Designing a helical minibinder against an anti-sigma factor antagonist

The target, an anti-sigma factor antagonist from Cyanobacteriota or possibly one domain of it: MNQNIKIIQLTGILDGTQADQLRNEVSQCLTTGARCVLIDFQDVTFMDSSGLAALITAVRLIHDQGKKLYLCSVNQQVKMLLELTSMDRIFRIFADQEEFLTQAKDEPSS

The starting binder, 70 residues long: DDEDETEELEAIIRDARERLRRIIRAFKRKIIRLMEGNEDSSGDEARELLRMLEFLKQVLRVLDELLEDD

Computed backbone of the complex, before any changes:
Amino acid sequence: MNQNIKIIQLTGILDGTQADQLRNEVSQCLTTGARCVLIDFQDVTFMDSSGLAALITAVRLIHDQGKKLYLCSVNQQVKMLLELTSMDRIFRIFADQEEFLTQAKDEPSS
Amino acid sequence: DDEDETEELEAIIRDARERLRRIIRAFKRKIIRLMEGNEDSSGDEARELLRMLEFLKQVLRVLDELLEDD
């Protein structure tokens, strides 16, 4: 298990309730020493504005600590929302966890 | 390890906010034209556009709050 990576699995609708869960898990990352956070959207079907707010807040908090935030497995609705708001320029998005882990191997960063 | 990442994030958010304001303005004009020109055929369409406008306004508020930093 790579202790430098925190993986957050979201499900269903990323709304106000899951937005709170996401914030709590990110805050734990900031206190526990993980260097990267990966948010897995594989089971997320929809994201509303509260979810988007939490995502932007999370990336800001993580970057303030010199850490990195990544997304994977976003569906079309989530991708369109990110693109509509230009937030796709803020988030690095991988197809799935496997691609992330392959490209984010901790030793070589290129 | 880029110490300026926080400032770059803020710049990206500021640019997105400005762009979103333009998009919101364009949506408002489109809704007004639908309501002035042809109200009979536009009930469901206008309602969908109003929901999108409301959503865009909520996103704009999120960006504003992120930049106020309180």

The site is mostly helical. One stretch of the target presents nonpolar L52, A53, I56 and V59, with M47, D48 and S49 at one end and R60 and H63 at the other. A second stretch mixes nonpolar L81, L84, M87 and I90 with polar E83, T85, S86 and R89, and a strand contributes K68.

All structures and outcomes here are computed predictions, and none has been tested in the laboratory. Each trial alters the best design so far, called the parent, and is compared with it. The first parent is the starting binder, whose two helices have no reliable placement on the target.

Trial 1 makes the binder changes A16Q and F55Q, and predicted binding is reduced. A small side chain on the first helix and an aromatic one on the second both become polar amides. Neither design docks convincingly, so there are no contacts to explain the difference.

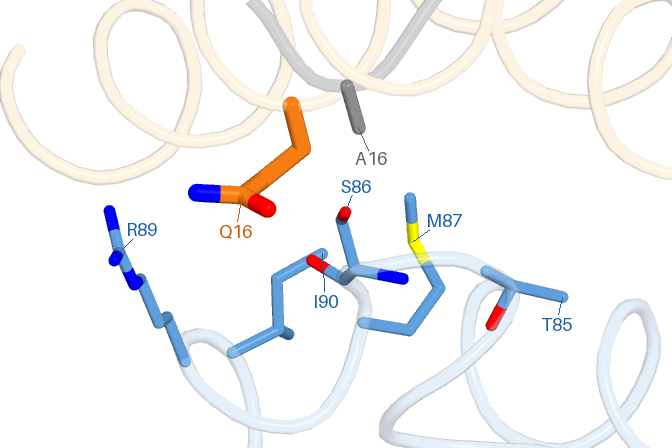
A16Q is shown with target S86, R89 and I90, with the old side chain gray, the new one orange and target residues blue. In every panel, a dashed line is a polar contact in that particular model; only those that persist from model to model count as bonds in the text.

Trial 2 combines L9K, A16Y and L66W and scores below the parent. The first helix gains a positive charge and each helix gains a bulky ring. The placement stays uncertain, and the three effects cannot be separated.

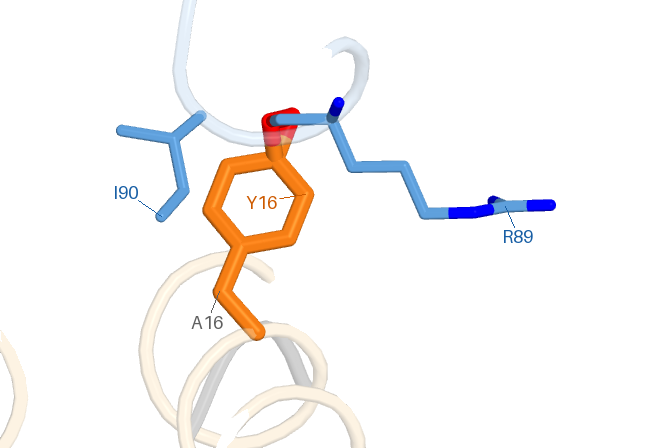
A16Y appears with target R89 and I90, the old binder laid onto the new pose.

In trial 3, V62Q with L63Q is predicted to be deleterious. Two neighboring hydrophobic residues late in the second helix become polar. Losing nonpolar surface may be the cost, but no dependable pose supports that inference.

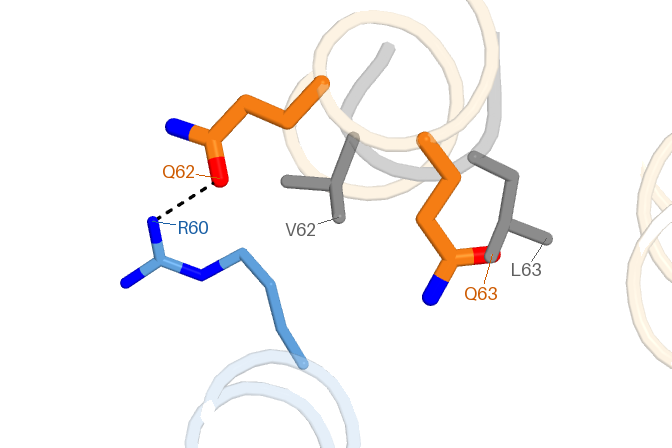
V62Q and L63Q appear with target R60, the old binder laid onto the new pose.

Trial 4 introduces E5N, R19Q and L63Q, which together reduce predicted binding. Neutral amides replace two charges on the first helix and a leucine on the second. Again the binder finds no settled position from which to read a cause.

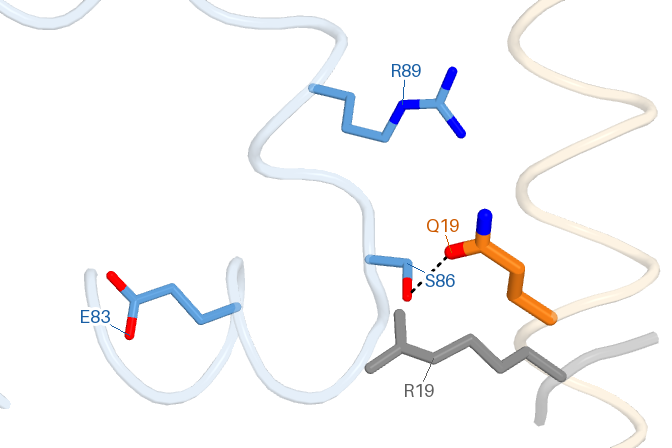
R19Q is drawn with target E83, S86 and R89.

Trial 5, pairing E5D with A16Y, scores below the parent. On the first helix, an acid shortens by one carbon and a methyl side chain grows into a phenolic one. The interface remains undefined.

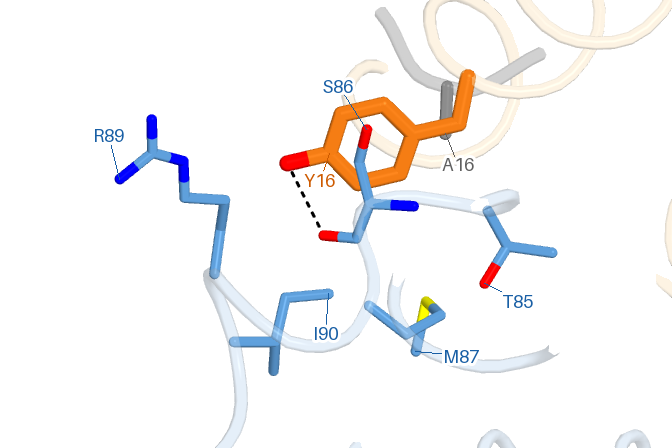
A16Y is shown with target T85, S86, M87, R89 and I90.

With A16Y, Q58E and V62E in trial 6, predicted binding is reduced. The tyrosine now comes with two new acids on the second helix, and docking is still unreliable. Every design with Y16 has fared worse, though always in company with other changes. The starting binder remains the parent.

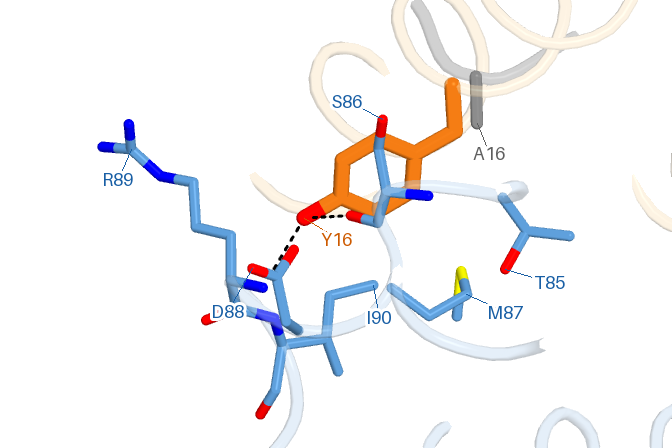
A16Y is shown with target residues T85 through I90.

Trial 7 brings in I23K, R33A and Q58D, and predicted binding is improved. The binder now takes a well-defined position. On its first helix, K23 hydrogen bonds to the backbone of target E83 and L84, and also to S86. Lysine has the reach and the amino group to serve backbone carbonyls, which isoleucine cannot do. On the second helix, D58 rests against target S49 and hydrogen bonds to it, a natural pairing for a carboxylate and a serine. Binder A33 has no lasting contact with the target. The new polar contacts plausibly fix the orientation, although no change is tested alone. All three are carried forward.

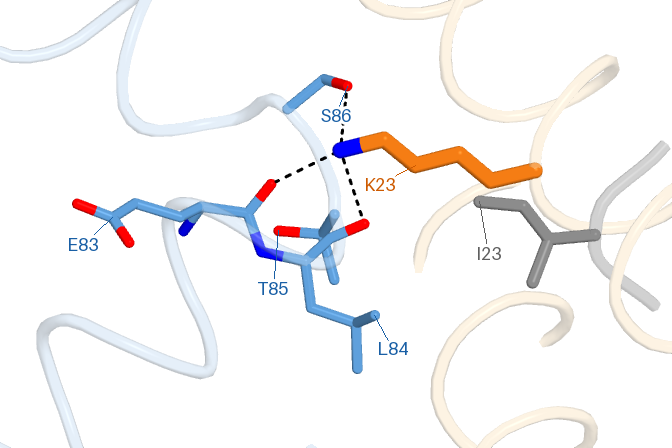
I23K is drawn with target E83, L84, T85 and S86.

Trial 8 makes F55S and L56A and scores far below the new parent. In the parent's second helix, F55 lies against target D48, S49, L52, L81 and T85, while L56 covers target L84 and T85. With both cut down to small side chains, the defined pose disappears. The pair probably forms a hydrophobic center that serine and alanine cannot fill.

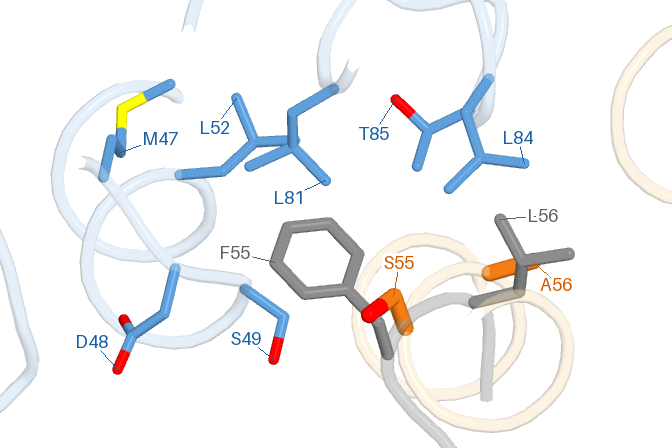
F55S and L56A are shown with target D48, S49, L52, L81, L84 and T85.

In trial 9, the set L9I, A16K and F27M is predicted to be strongly deleterious. Along the parent's first helix, L9 meets target R60 and H63, A16 meets S86 and I90, and F27 meets L84. The variant cannot be placed reliably. A lysine beside nonpolar target I90 may be costly, but so may the altered shapes at binder positions 9 and 27.

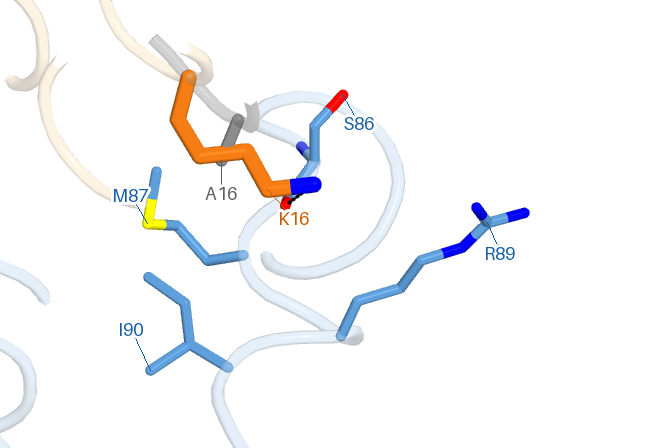
A16K appears with target S86, M87, R89 and I90.

Trial 10 tries A16V and V59I, and the design scores above the parent. Binder V16 keeps alanine's contacts with target S86 and I90 and also reaches R89. On the second helix, I59 retains target L52 and T85 and exchanges M87 for I56. Both changes add a little nonpolar volume, which likely fills the interface better, though their shares are unknown. Both are kept.

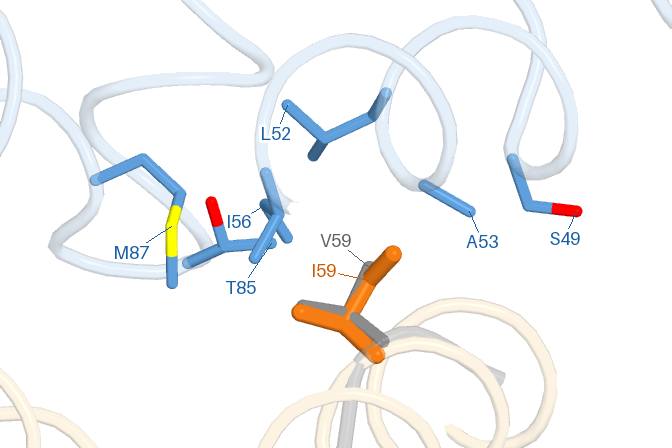
V59I is drawn with target L52, I56, T85 and M87.

Trial 11 is the single change F55N, and predicted binding is greatly reduced. The ring that spans target D48, S49, L52, L81 and T85 gives way to a small amide, and the binder loses its defined placement. This isolates position 55, as trial 8 does not, and suggests that the patch around those two target leucines needs a large hydrophobic partner.

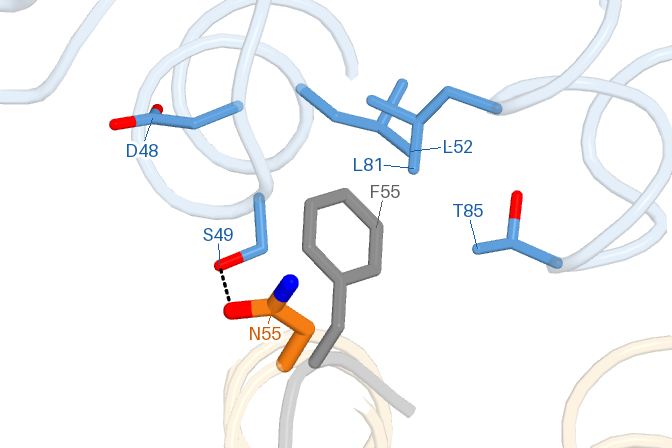
F55N is shown with target D48, S49, L52, L81 and T85.

The lone change in trial 12, L20D, is predicted to be beneficial. This first-helix position sits against target T85 as either leucine or aspartate, and no new hydrogen bond to the target appears, so the contacts do not explain the gain. A short acid might suit a spot close to the binder's own K23, but that is conjecture. D20 joins the parent.

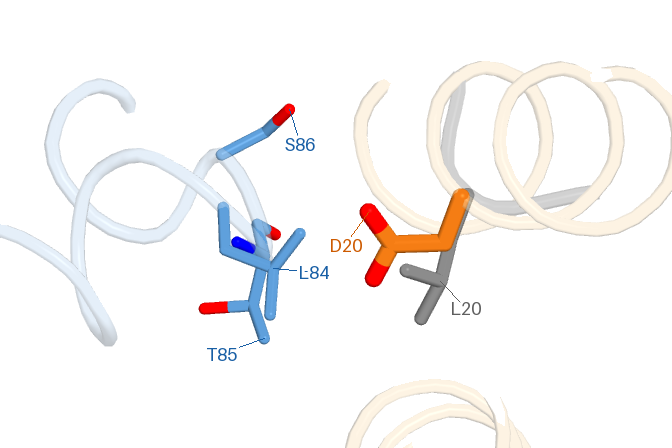
L20D appears with target L84, T85 and S86.

Trial 13 makes T6R and leaves predicted binding essentially unchanged. Near the start of the first helix, T6 only grazes target H63, whereas R6 comes close to the like charge of target R60. Any repulsion seems to cost little, perhaps because a flexible side chain at the rim can move away. The parent keeps T6.

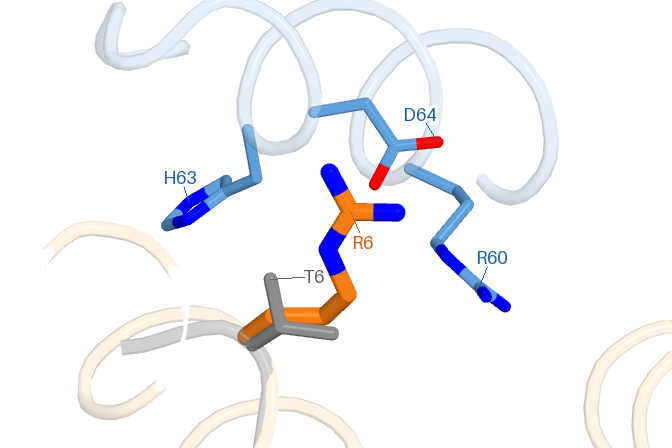
T6R is drawn with target R60, H63 and D64.

Trial 14 combines I12M, D15F and R19N on the first helix and is predicted to be neutral. M12 sits more fully against target I90 than I12 does. F15 lies against target R89, giving up the salt bridge D15 makes with it. N19 hydrogen bonds to target S86, replacing an arginine that leans on S86 and R89 despite sharing the latter's charge. Binder V16 also loses contact with R89. Gains and losses may cancel, and none of the changes is kept.

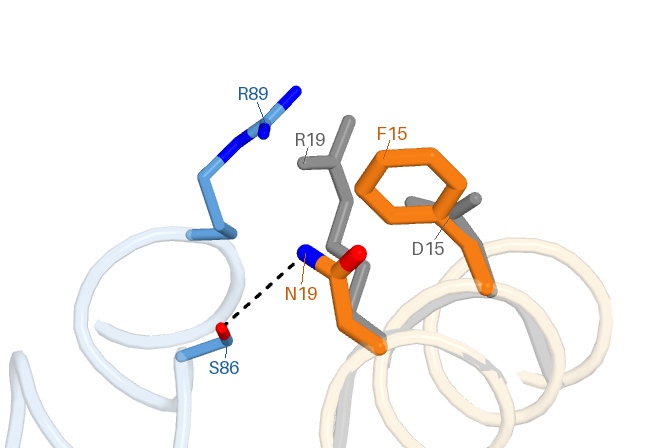
R19N and D15F are shown with target S86 and R89.

With D15Q, R19Y and D58L, trial 15 scores far below the parent. Binder Q15 loses the salt bridge to target R89 and finds no steady partner, and Y19 only brushes target S86. L58 still touches target S49 but its side chain cannot hydrogen bond. Elsewhere, binder I59 comes away from target S49, and binder L63 from target I56. Losing polar contacts on both helices together may loosen the interface, but no single change can be blamed.

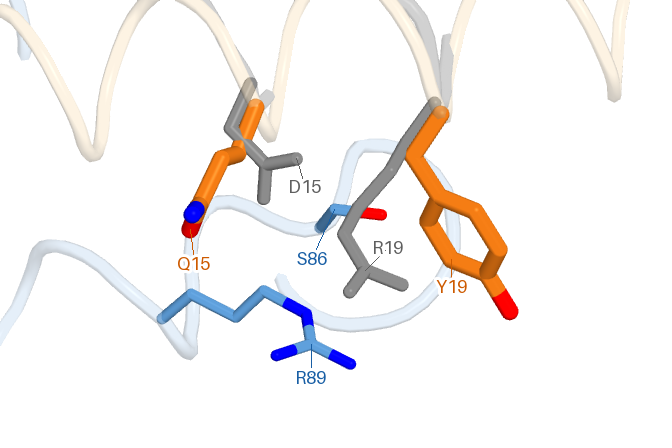
R19Y and D15Q are shown with target S86 and R89.

In trial 16, D58P leaves predicted binding about unchanged. The hydrogen bond to target S49 goes, and proline makes only glancing contact there. This is surprising, since proline usually strains a helix. The bond appears dispensable in this parent, so its loss alone is unlikely to explain trial 15. D58 stays.

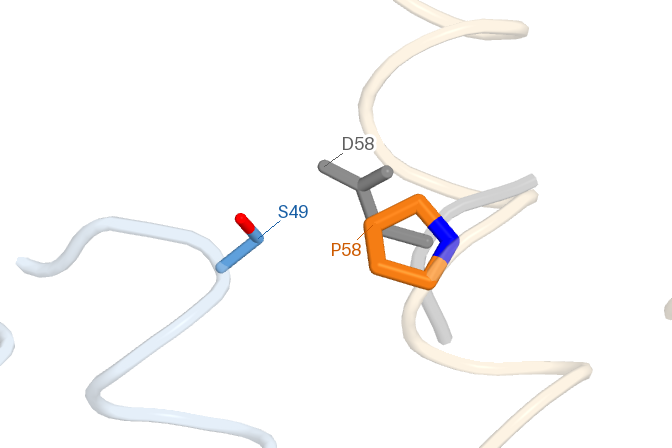
D58P appears with target S49.

Trial 17 tests L9K alone, and it is predicted to be strongly deleterious. Binder L9 nestles against target R60 and H63, and with lysine in its place no reliable pose remains. Leucine can lie along the carbon chain of an arginine and the ring of a histidine. Lysine probably fits less well, and it would bring a positive charge close to R60.

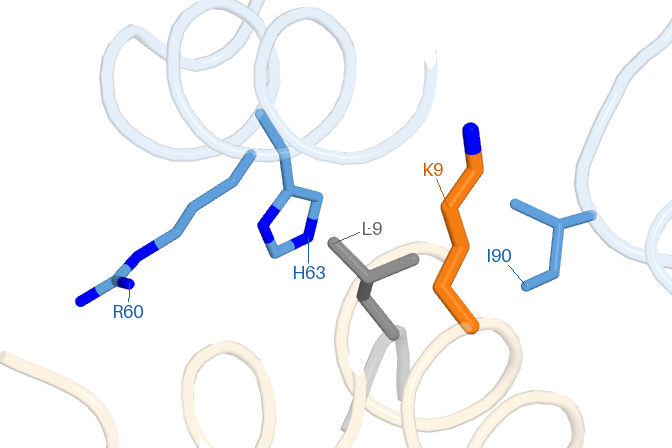
L9K is drawn with target R60, H63 and I90.

Trial 18 pairs T6R with L66I and scores about level with the parent. Binder R6 lightly touches target H63, as threonine does, and also target D64. Near the end of the second helix, I66 preserves leucine's contacts with target I56 and R60, although a backbone hydrogen bond to R60 is lost. Either isomer seems able to cover this patch. Neither change is retained.

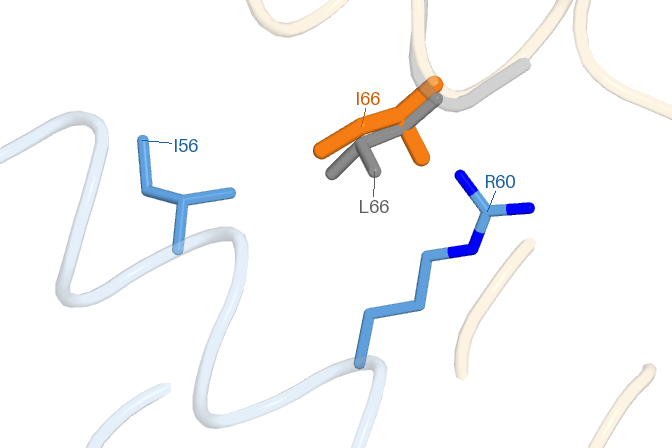
L66I is shown with target I56 and R60.

Trial 19 makes D2P and I12L, and predicted binding is improved. Binder position 2 has no persistent target contact before or after. At position 12, isoleucine only skims target R89 and I90, while leucine settles against I90. Moving the branch one carbon outward may give a better fit, though an effect of proline at the start of the helix cannot be excluded. Both changes are kept.

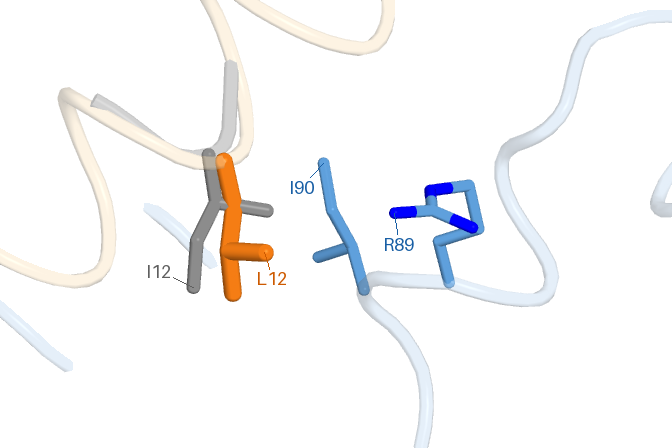
I12L is drawn with target R89 and I90.

The design from trial 19 is the best overall. It carries D2P, I12L, A16V, L20D, I23K, R33A, Q58D and V59I, scores far above the starting binder, and has a confidently predicted interface.

Its sequence is: DPEDETEELEALIRDVRERDRRKIRAFKRKIIALMEGNEDSSGDEARELLRMLEFLKDILRVLDELLEDD

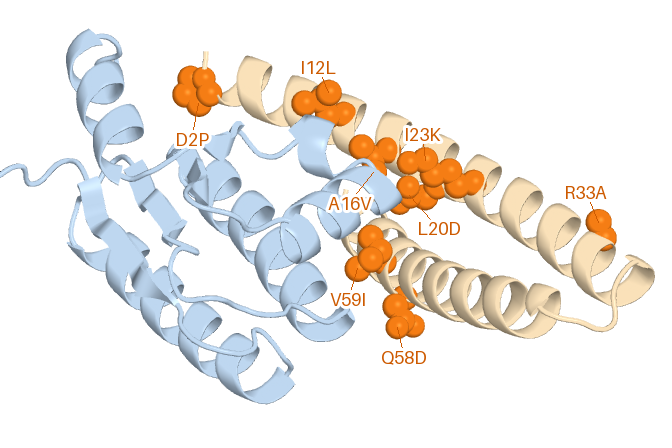
The whole final complex is shown with the target pale blue, the binder pale orange and the side chains that differ from the start as orange spheres.

Against this target, the predictions favor a hydrophobic face on the binder's second helix. F55 is its best-supported anchor, lying against target L52, L81 and T85. Binder M52 and L56 cover target L84, with help from F27 on the first helix, while binder I59, V62, L63 and L66 gather around target I56. On the first helix, the favored design places leucine at 9 against target R60 and H63, and modest aliphatic side chains, leucine at 12 and valine at 16, against target I90.

Around this nonpolar center, the predictions favor matching polar groups. Binder K23 bonds to the backbone of target E83 and L84 and belongs to the set of changes that first gives a defined pose, and aspartate is preferred to leucine at binder position 20. Binder E5, E10 and D15 form salt bridges with target K68, R60 and R89 respectively, though their individual worth is untested. Binder positions 6, 58 and 66 allow some variation.

The predictions argue most clearly against a small polar residue at binder position 55 and against lysine at 9. On weaker evidence from combined changes, they also disfavor long or bulky polar side chains at 16, and giving up the polar contacts at 15 and 58 together while placing tyrosine at 19.